# Side-chain changes in a nanobody against a nucleotidyltransferase domain

A surface that mixes basic side chains with exposed hydrophobic ones poses a chemical problem: a binder must cover the nonpolar parts without stranding charges away from water. The site studied here was such a surface, formed by helices and adjoining strands and loops. It belonged to a nucleotidyltransferase domain-containing protein from Candidatus Accumulibacter, and the sequence used may be one domain of that protein.

Target sequence: MFGHEQSRWDELLQVLRDTFQTNKDIHAAWYYGSVARGEDEPHSDLDIAVIAPDGRVDETVESVRQALREVEDRLYLSCSVVGLSPSDVARLSGGDDWWQNMARDAKILKGVGPEPYAAKLIRQSTKT

Starting nanobody (VHH): QVQLQESGGGLVQAGGSLRLSCAASGSISNIWAMDWDRQAPGKQRELVATILIGDYTIYADSVKGRFTISRDNAKNTVYLQMNSLKPEDTAVYYCNADVWADGGEPEEYWGQGTQVTVSS

Co-folded model of the target and the binder:
Amino acid sequence: MFGHEQSRWDELLQVLRDTFQTNKDIHAAWYYGSVARGEDEPHSDLDIAVIAPDGRVDETVESVRQALREVEDRLYLSCSVVGLSPSDVARLSGGDDWWQNMARDAKILKGVGPEPYAAKLIRQSTKT
Amino acid sequence: QVQLQESGGGLVQAGGSLRLSCAASGSISNIWAMDWDRQAPGKQRELVATILIGDYTIYADSVKGRFTISRDNAKNTVYLQMNSLKPEDTAVYYCNADVWADGGEPEEYWGQGTQVTVSS
Repeated sequence: MFGHEQSRWDELLQVLRDTFQTNKDIHAAWYYGSVARGEDEPHSDLDIAVIAPDGRVDETVESVRQALREVEDRLYLSCSVVGLSPSDVARLSGGDDWWQNMARDAKILKGVGPEPYAAKLIRQSTKT
Repeated sequence: QVQLQESGGGLVQAGGSLRLSCAASGSISNIWAMDWDRQAPGKQRELVATILIGDYTIYADSVKGRFTISRDNAKNTVYLQMNSLKPEDTAVYYCNADVWADGGEPEEYWGQGTQVTVSS
């Protein structure tokens, strides 16, 4: 039943939004890739990017993975979580292929989308 | 809709200091960044400093080490402490708030500006 598969993705996305809403270290979060494009297959991962402060990225990613463990097991779904800092975003948005592909597909889980976020940083970003 | 009120501008001698304030009110729960911009006569508006949700800060090269942006979360107020002021810092300083809503594009709101004049 096609509606059942879509319902599982919708439930996972809602858990993610709720999880991210209460975590003040997450500045922004996006999902991208095949699920975001509507091209997912039964074994597809949900690709997720989370933006956290410089120096807290690994800790934040681990917290997200712990919060997702139950829902991933229950729904038989898998998330791929990439953590970035504002410094990473400023660097990658300057022409990195992975960033360009991610930003093209991205849908918002928390905050603003990748291009407005990066634009704010690039305006402020200076050579140090 | 967000309302921004700047204060703290004025006339100061070169080498002096000023502190600008920007109080945000209205529908402020979705503010994700607040900025100070400035515009000198005959020049384009330029970004001076930004503070993001989570208190990450960024500065223009021309003000690094002299200016400090900070926030009082309880009052929804941002500050710009300006030290070692130079005549080239003379401008109208504007507060800006970036607001987002789920499913929408980010929106910007601007204050009316406050004049800073640095005499040599």

All structures and binding effects were computed, not measured, and may be mistaken. Residues are numbered sequentially along each chain rather than by an antibody scheme.

In the starting model, target Lys120 formed salt bridges with binder Asp35 and Asp98 and lay against binder Trp32 and Thr50. Aromatic and aliphatic binder residues covered target His27, Pro86, Val112, Pro116, Tyr117, Leu121 and Arg123. Each trial modified the current lead, initially the starting nanobody, and was compared with it.

## Trial 1: p.Trp32Val

The CDR1 change p.Trp32Val greatly reduced predicted binding and was discarded. Binder Trp32 had rested against target Val112, Tyr117 and Lys120, whereas the variant could not be placed reliably. Valine was probably too small to span the surface covered by the broad indole ring.

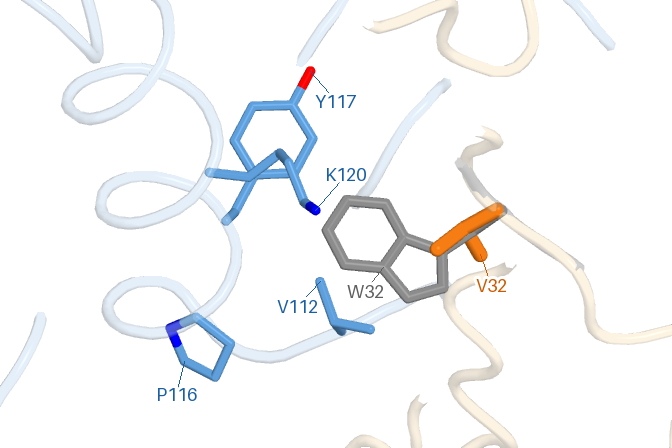
The p.Trp32Val variant is laid onto the earlier pose, with the old side chain gray, the new one orange, and target Val112, Pro116, Tyr117 and Lys120 blue. Here and below, any dashes link polar atoms that lie close in one sampled model; the discussion ignores those that don't recur across predictions.

## Trial 2: p.Gly54Leu and p.Tyr56Val

Together, p.Gly54Leu and p.Tyr56Val in CDR2 were predicted to be severely damaging, and neither was kept. Binder Gly54 had grazed target His27, while binder Tyr56 had covered target His27 and Pro86. No dependable pose remained. Added bulk in the loop, loss of the ring, or both could have been responsible.

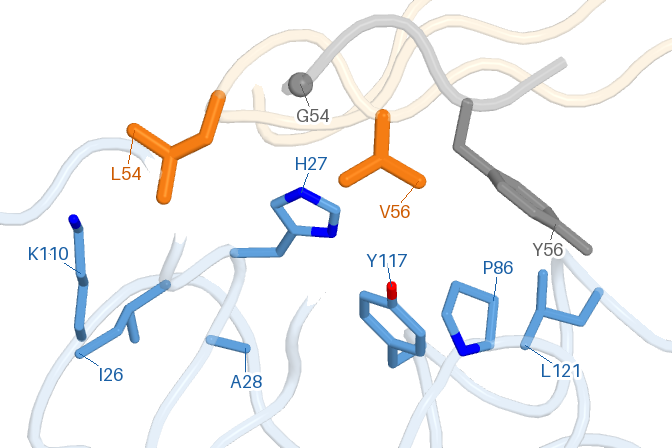
Changes p.Gly54Leu and p.Tyr56Val are shown with target residues including His27, Pro86, Tyr117 and Leu121.

## Trial 3: p.Leu52Val

With p.Leu52Val in CDR2, predicted binding improved, and the variant became the current lead. Leucine had contacted target Tyr117; in a shifted pose, valine met target Leu121, and binder Ala33 gained contact with target Lys120. The shorter hydrophobic side chain may have let the nanobody settle more snugly against this helix.

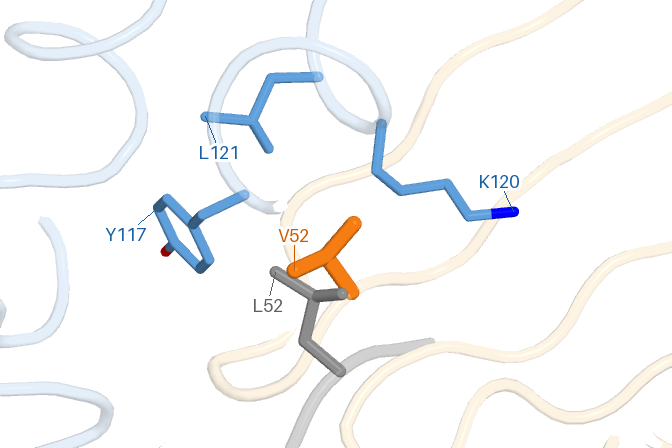
Change p.Leu52Val is shown beside target Tyr117, Lys120 and Leu121.

## Trial 4: p.Tyr56Ser

Predicted binding was sharply reduced by p.Tyr56Ser in CDR2, so tyrosine stayed. In the current lead, its ring lay across target Pro86 and Leu121, but the serine variant had no convincing placement. A small polar side chain presumably could not replace an aromatic face on this nonpolar patch.

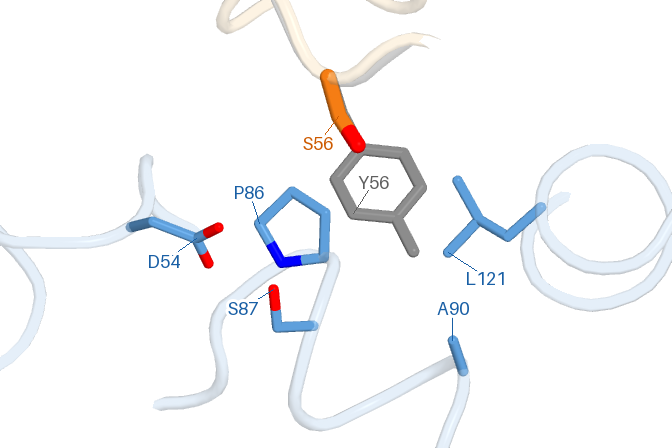
The p.Tyr56Ser variant is laid onto the earlier pose near target Asp54, Pro86, Ser87, Ala90 and Leu121.

## Trial 5: p.Asp35Leu

The CDR1 change p.Asp35Leu was predicted to be highly damaging and was dropped. Binder Asp35 had formed salt bridges with target Lys120 and Arg123, whereas leucine only brushed the lysine. Because the two side chains are similar in shape, the missing negative charge was the likely cause.

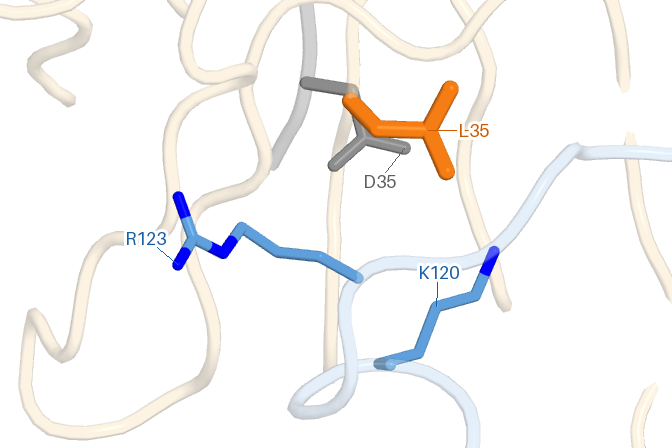
Change p.Asp35Leu is shown with target Lys120 and Arg123.

## Trial 6: p.Asp35Leu and p.Val52Phe

Combining p.Asp35Leu in CDR1 with p.Val52Phe in CDR2 greatly reduced predicted binding, and the current lead stood. The aspartate had paired with target Lys120 and Arg123, and the valine had touched target Leu121; the variant yielded no trustworthy pose. Losing the aspartate could have sufficed, as in trial 5, leaving the effect of phenylalanine unresolved.

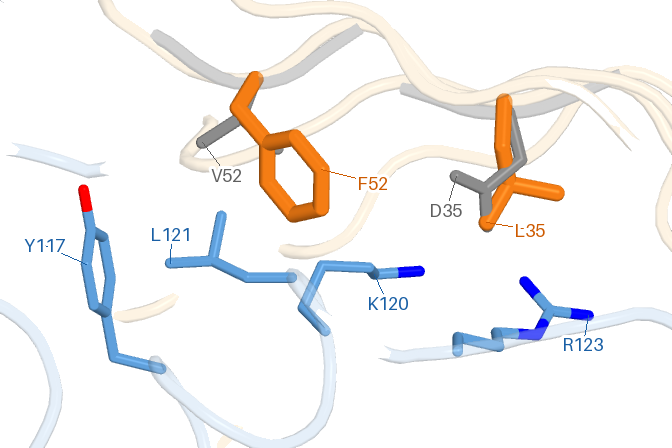
The variant with p.Asp35Leu and p.Val52Phe is laid onto the earlier pose beside target Tyr117, Lys120, Leu121 and Arg123.

## Trial 7: p.Ile53Asn

In CDR2, p.Ile53Asn was predicted to be tolerated, but offered no clear gain and was not adopted. Isoleucine had leaned on target His27. Asparagine preserved that contact and added hydrogen bonds to target His27 and Tyr117. Those bonds may only have repaid the cost of removing water from the amide.

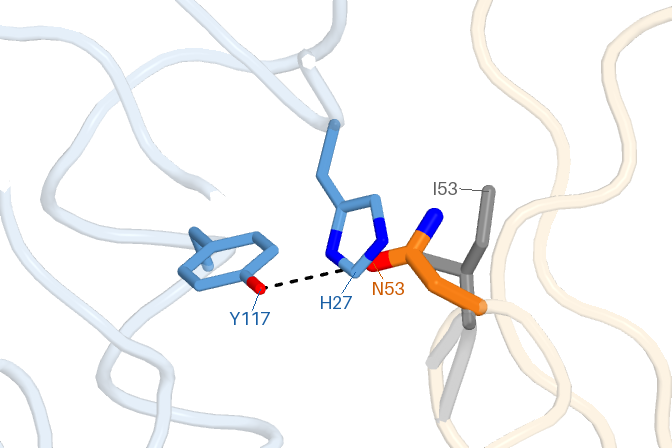
Change p.Ile53Asn is shown next to target His27 and Tyr117.

## Trial 8: p.Val52Phe and p.Ile53Leu

The CDR2 pair p.Val52Phe and p.Ile53Leu reduced predicted binding and was set aside. Where valine had contacted target Leu121, phenylalanine also reached target Tyr117 and Lys120. However, the pose shifted, and leucine only skimmed target His27, against which isoleucine had packed. The bulky ring may have displaced the loop, although neither change was tested alone.

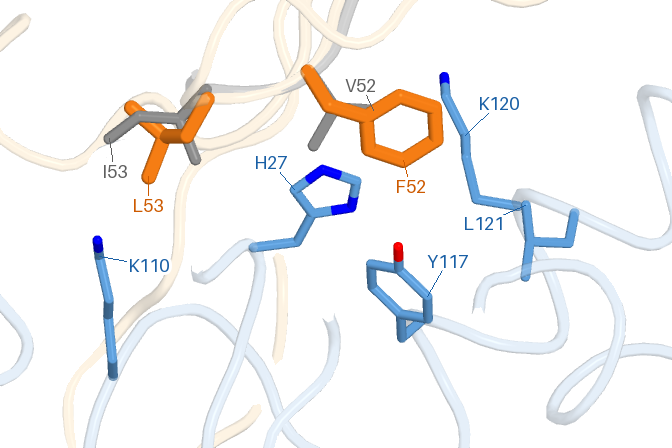
Changes p.Val52Phe and p.Ile53Leu are shown with the old binder laid onto the new pose, near target His27, Lys110, Tyr117, Lys120 and Leu121.

## Trial 9: p.Asp98Glu

The CDR3 change p.Asp98Glu was predicted to be damaging, so aspartate was retained. Binder Asp98 had both nestled against target Lys120 and formed a salt bridge with it, while glutamate kept only the bridge. Its extra methylene apparently loosened the fit, suggesting that length mattered alongside charge.

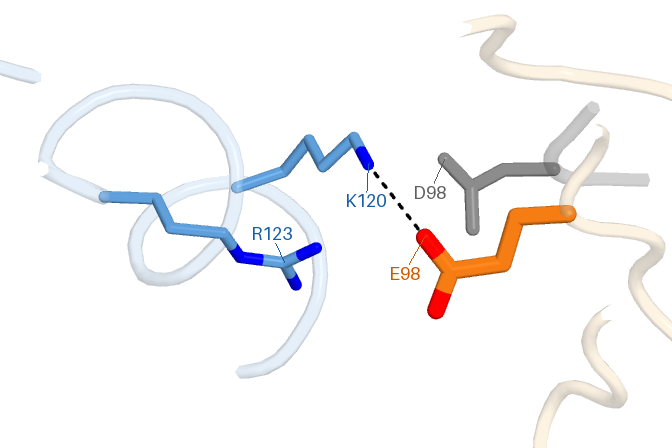
Change p.Asp98Glu is shown beside target Lys120 and Arg123.

## Trial 10: p.Ile28Thr and p.Trp100Tyr

Introducing p.Ile28Thr in CDR1 and p.Trp100Tyr in CDR3 improved predicted binding, and both were carried forward. Binder position 28 had no persistent target contact before or after. Tyrosine, like tryptophan, lay against target Gly111 and Val112. A smaller ring may have suited that loop, but the contacts did not explain the gain or assign it to either change.

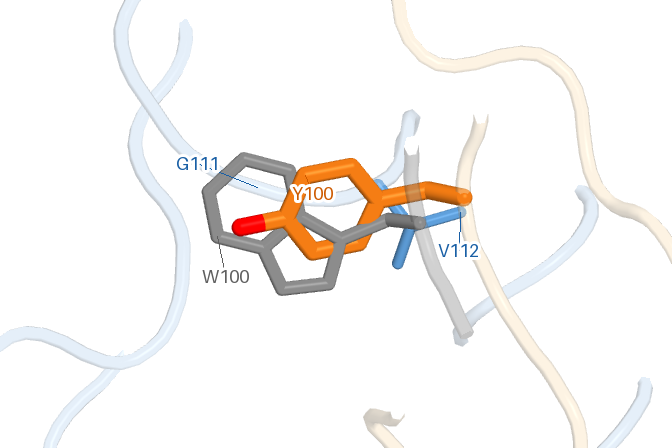
Change p.Trp100Tyr is shown with target Gly111 and Val112.

## Trial 11: p.Tyr56Ser and p.Ile58Val

With p.Tyr56Ser and p.Ile58Val in CDR2, predicted binding was greatly reduced, and both were rejected. Serine kept tyrosine's contact with target Pro86 but lost target Leu121, which valine still touched as isoleucine had. Elsewhere, binder Tyr100 and Pro106 lost target Val112 and Pro116, respectively, although binder Trp32 gained target Pro116. Trial 4 suggested that the missing ring was largely responsible, but the valine's share remained unknown.

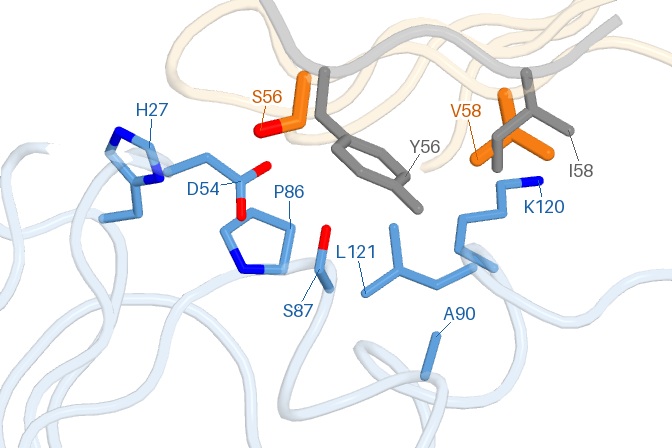
Changes p.Tyr56Ser and p.Ile58Val are shown among target residues including His27, Pro86, Lys120 and Leu121.

## Trial 12: p.Pro106Val

The CDR3 change p.Pro106Val was predicted to be advantageous and entered the current lead. Valine maintained proline's contact with target Pro116, and binder Trp32 now reached that residue too. Releasing proline's backbone constraint while keeping a compact nonpolar side chain may have helped the two binder loops close around this spot.

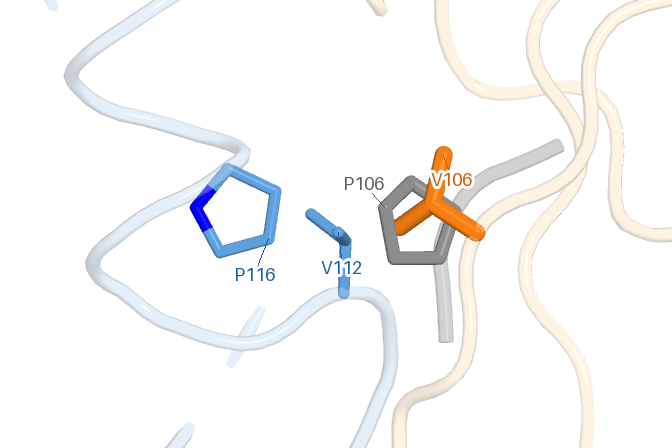
Change p.Pro106Val is shown near target Val112 and Pro116.

## Trial 13: p.Gly54Ala

In CDR2, p.Gly54Ala reduced predicted binding and was not kept. Glycine had lightly touched target His27, whereas alanine made no lasting contact, and binder Trp32 lost target Pro116. The loop may have depended on a backbone conformation more accessible to glycine.

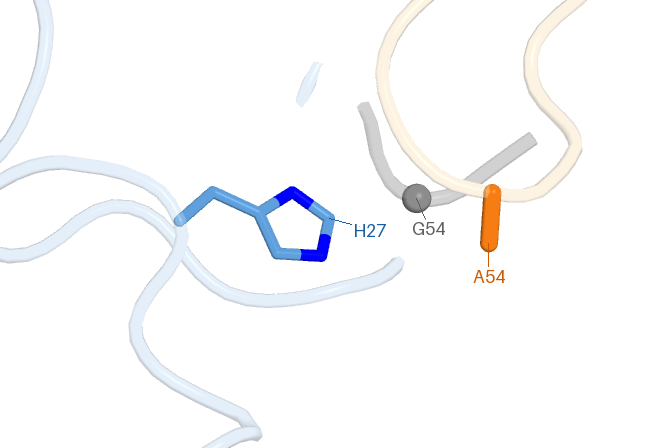
Change p.Gly54Ala is shown with target His27.

## Trial 14: p.Tyr59Phe

After p.Tyr59Phe in CDR2, predicted binding was essentially unchanged, and the current lead kept its tyrosine. Neither side chain consistently touched the target, so the hydroxyl group probably contributed little to the interface.

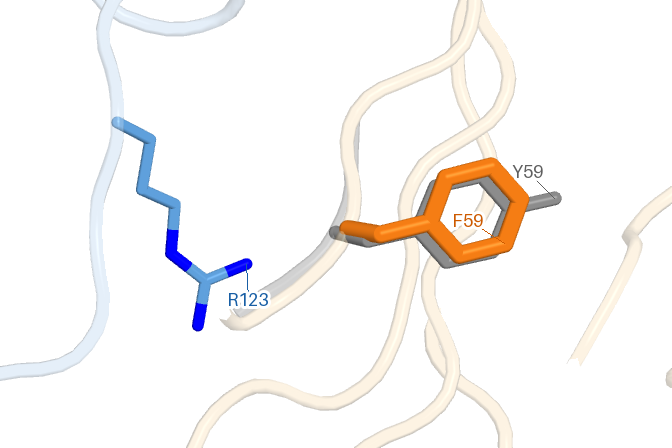
Change p.Tyr59Phe is shown with target Arg123.

## Trial 15: p.Asp35Lys

The CDR1 change p.Asp35Lys was predicted to be severely damaging and was discarded. In the current lead, the aspartate formed a salt bridge with target Lys120; the lysine variant found no reliable pose. Charge reversal probably replaced attraction with repulsion, which, together with the leucine result, pointed to a need for an acid here.

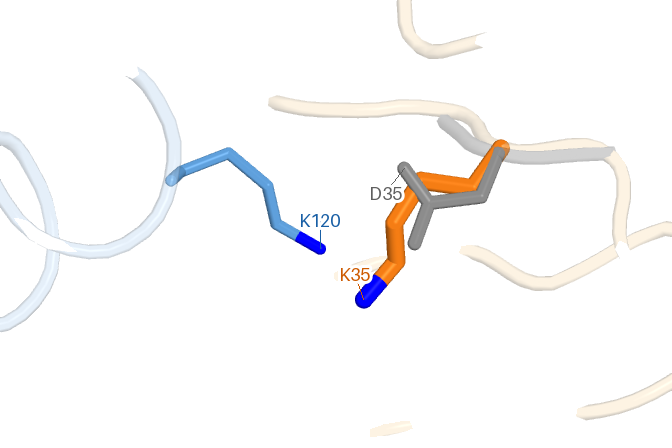
The p.Asp35Lys variant is laid onto the earlier pose beside target Lys120.

## Trial 16: p.Tyr100Leu

In CDR3, p.Tyr100Leu reduced predicted binding, so tyrosine remained. Leucine still contacted target Gly111 and Val112, but binder Trp32 and Val106 both lost target Pro116. A flat aromatic ring against the target loop may have helped position the surrounding interface in a way that branched leucine could not.

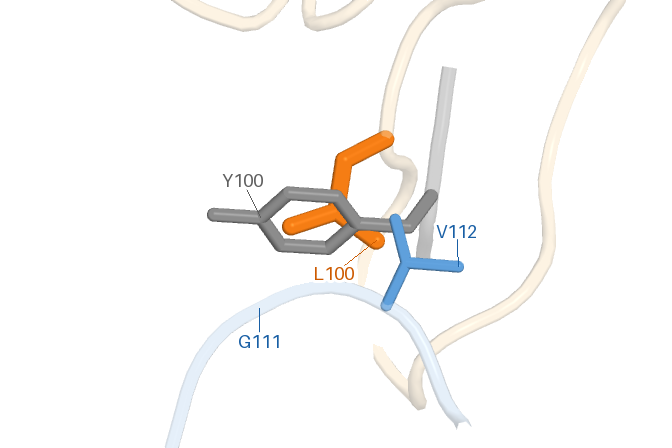
Change p.Tyr100Leu is shown beside target Gly111 and Val112.

## The combined design: p.Ile28Thr, p.Leu52Val, p.Trp100Tyr and p.Pro106Val

The best design overall emerged from trial 12 and carried these four changes. Its predicted binding was greatly improved over the start, although confidence in the modelled interface was moderate.

Final nanobody: QVQLQESGGGLVQAGGSLRLSCAASGSTSNIWAMDWDRQAPGKQRELVATIVIGDYTIYADSVKGRFTISRDNAKNTVYLQMNSLKPEDTAVYYCNADVYADGGEVEEYWGQGTQVTVSS

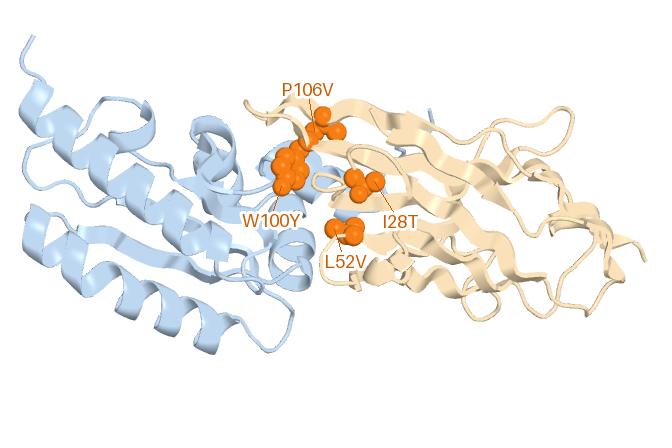
The whole final complex is shown with the target pale blue, the binder pale orange, and side chains that differ from the start as orange spheres.

## What the predictions favored at this site

The predictions favored acidic partners for target Lys120, surrounded by nonpolar packing. Binder Asp35 and Asp98 supplied the charge, with aspartate preferred over glutamate at position 98, while binder Trp32, Ala33 and Thr50 lined the lysine.

Aromatic side chains were favored at three binder positions: Trp32 across target Val112, Pro116, Tyr117 and Lys120; Tyr56 on target Pro86 and Leu121; and Tyr100 on target Gly111 and Val112. Compact valines suited binder position 52, which finally touched both target Tyr117 and Leu121, and position 106, facing target Pro116. Binder position 53 accepted isoleucine or asparagine, and position 59 tyrosine or phenylalanine.

The predictions argued against removing or reversing the charge at binder position 35, replacing the three aromatic anchors with smaller nonaromatic residues, and adding a side chain at binder Gly54. Less certainly, they also disfavored bulk at binder position 52.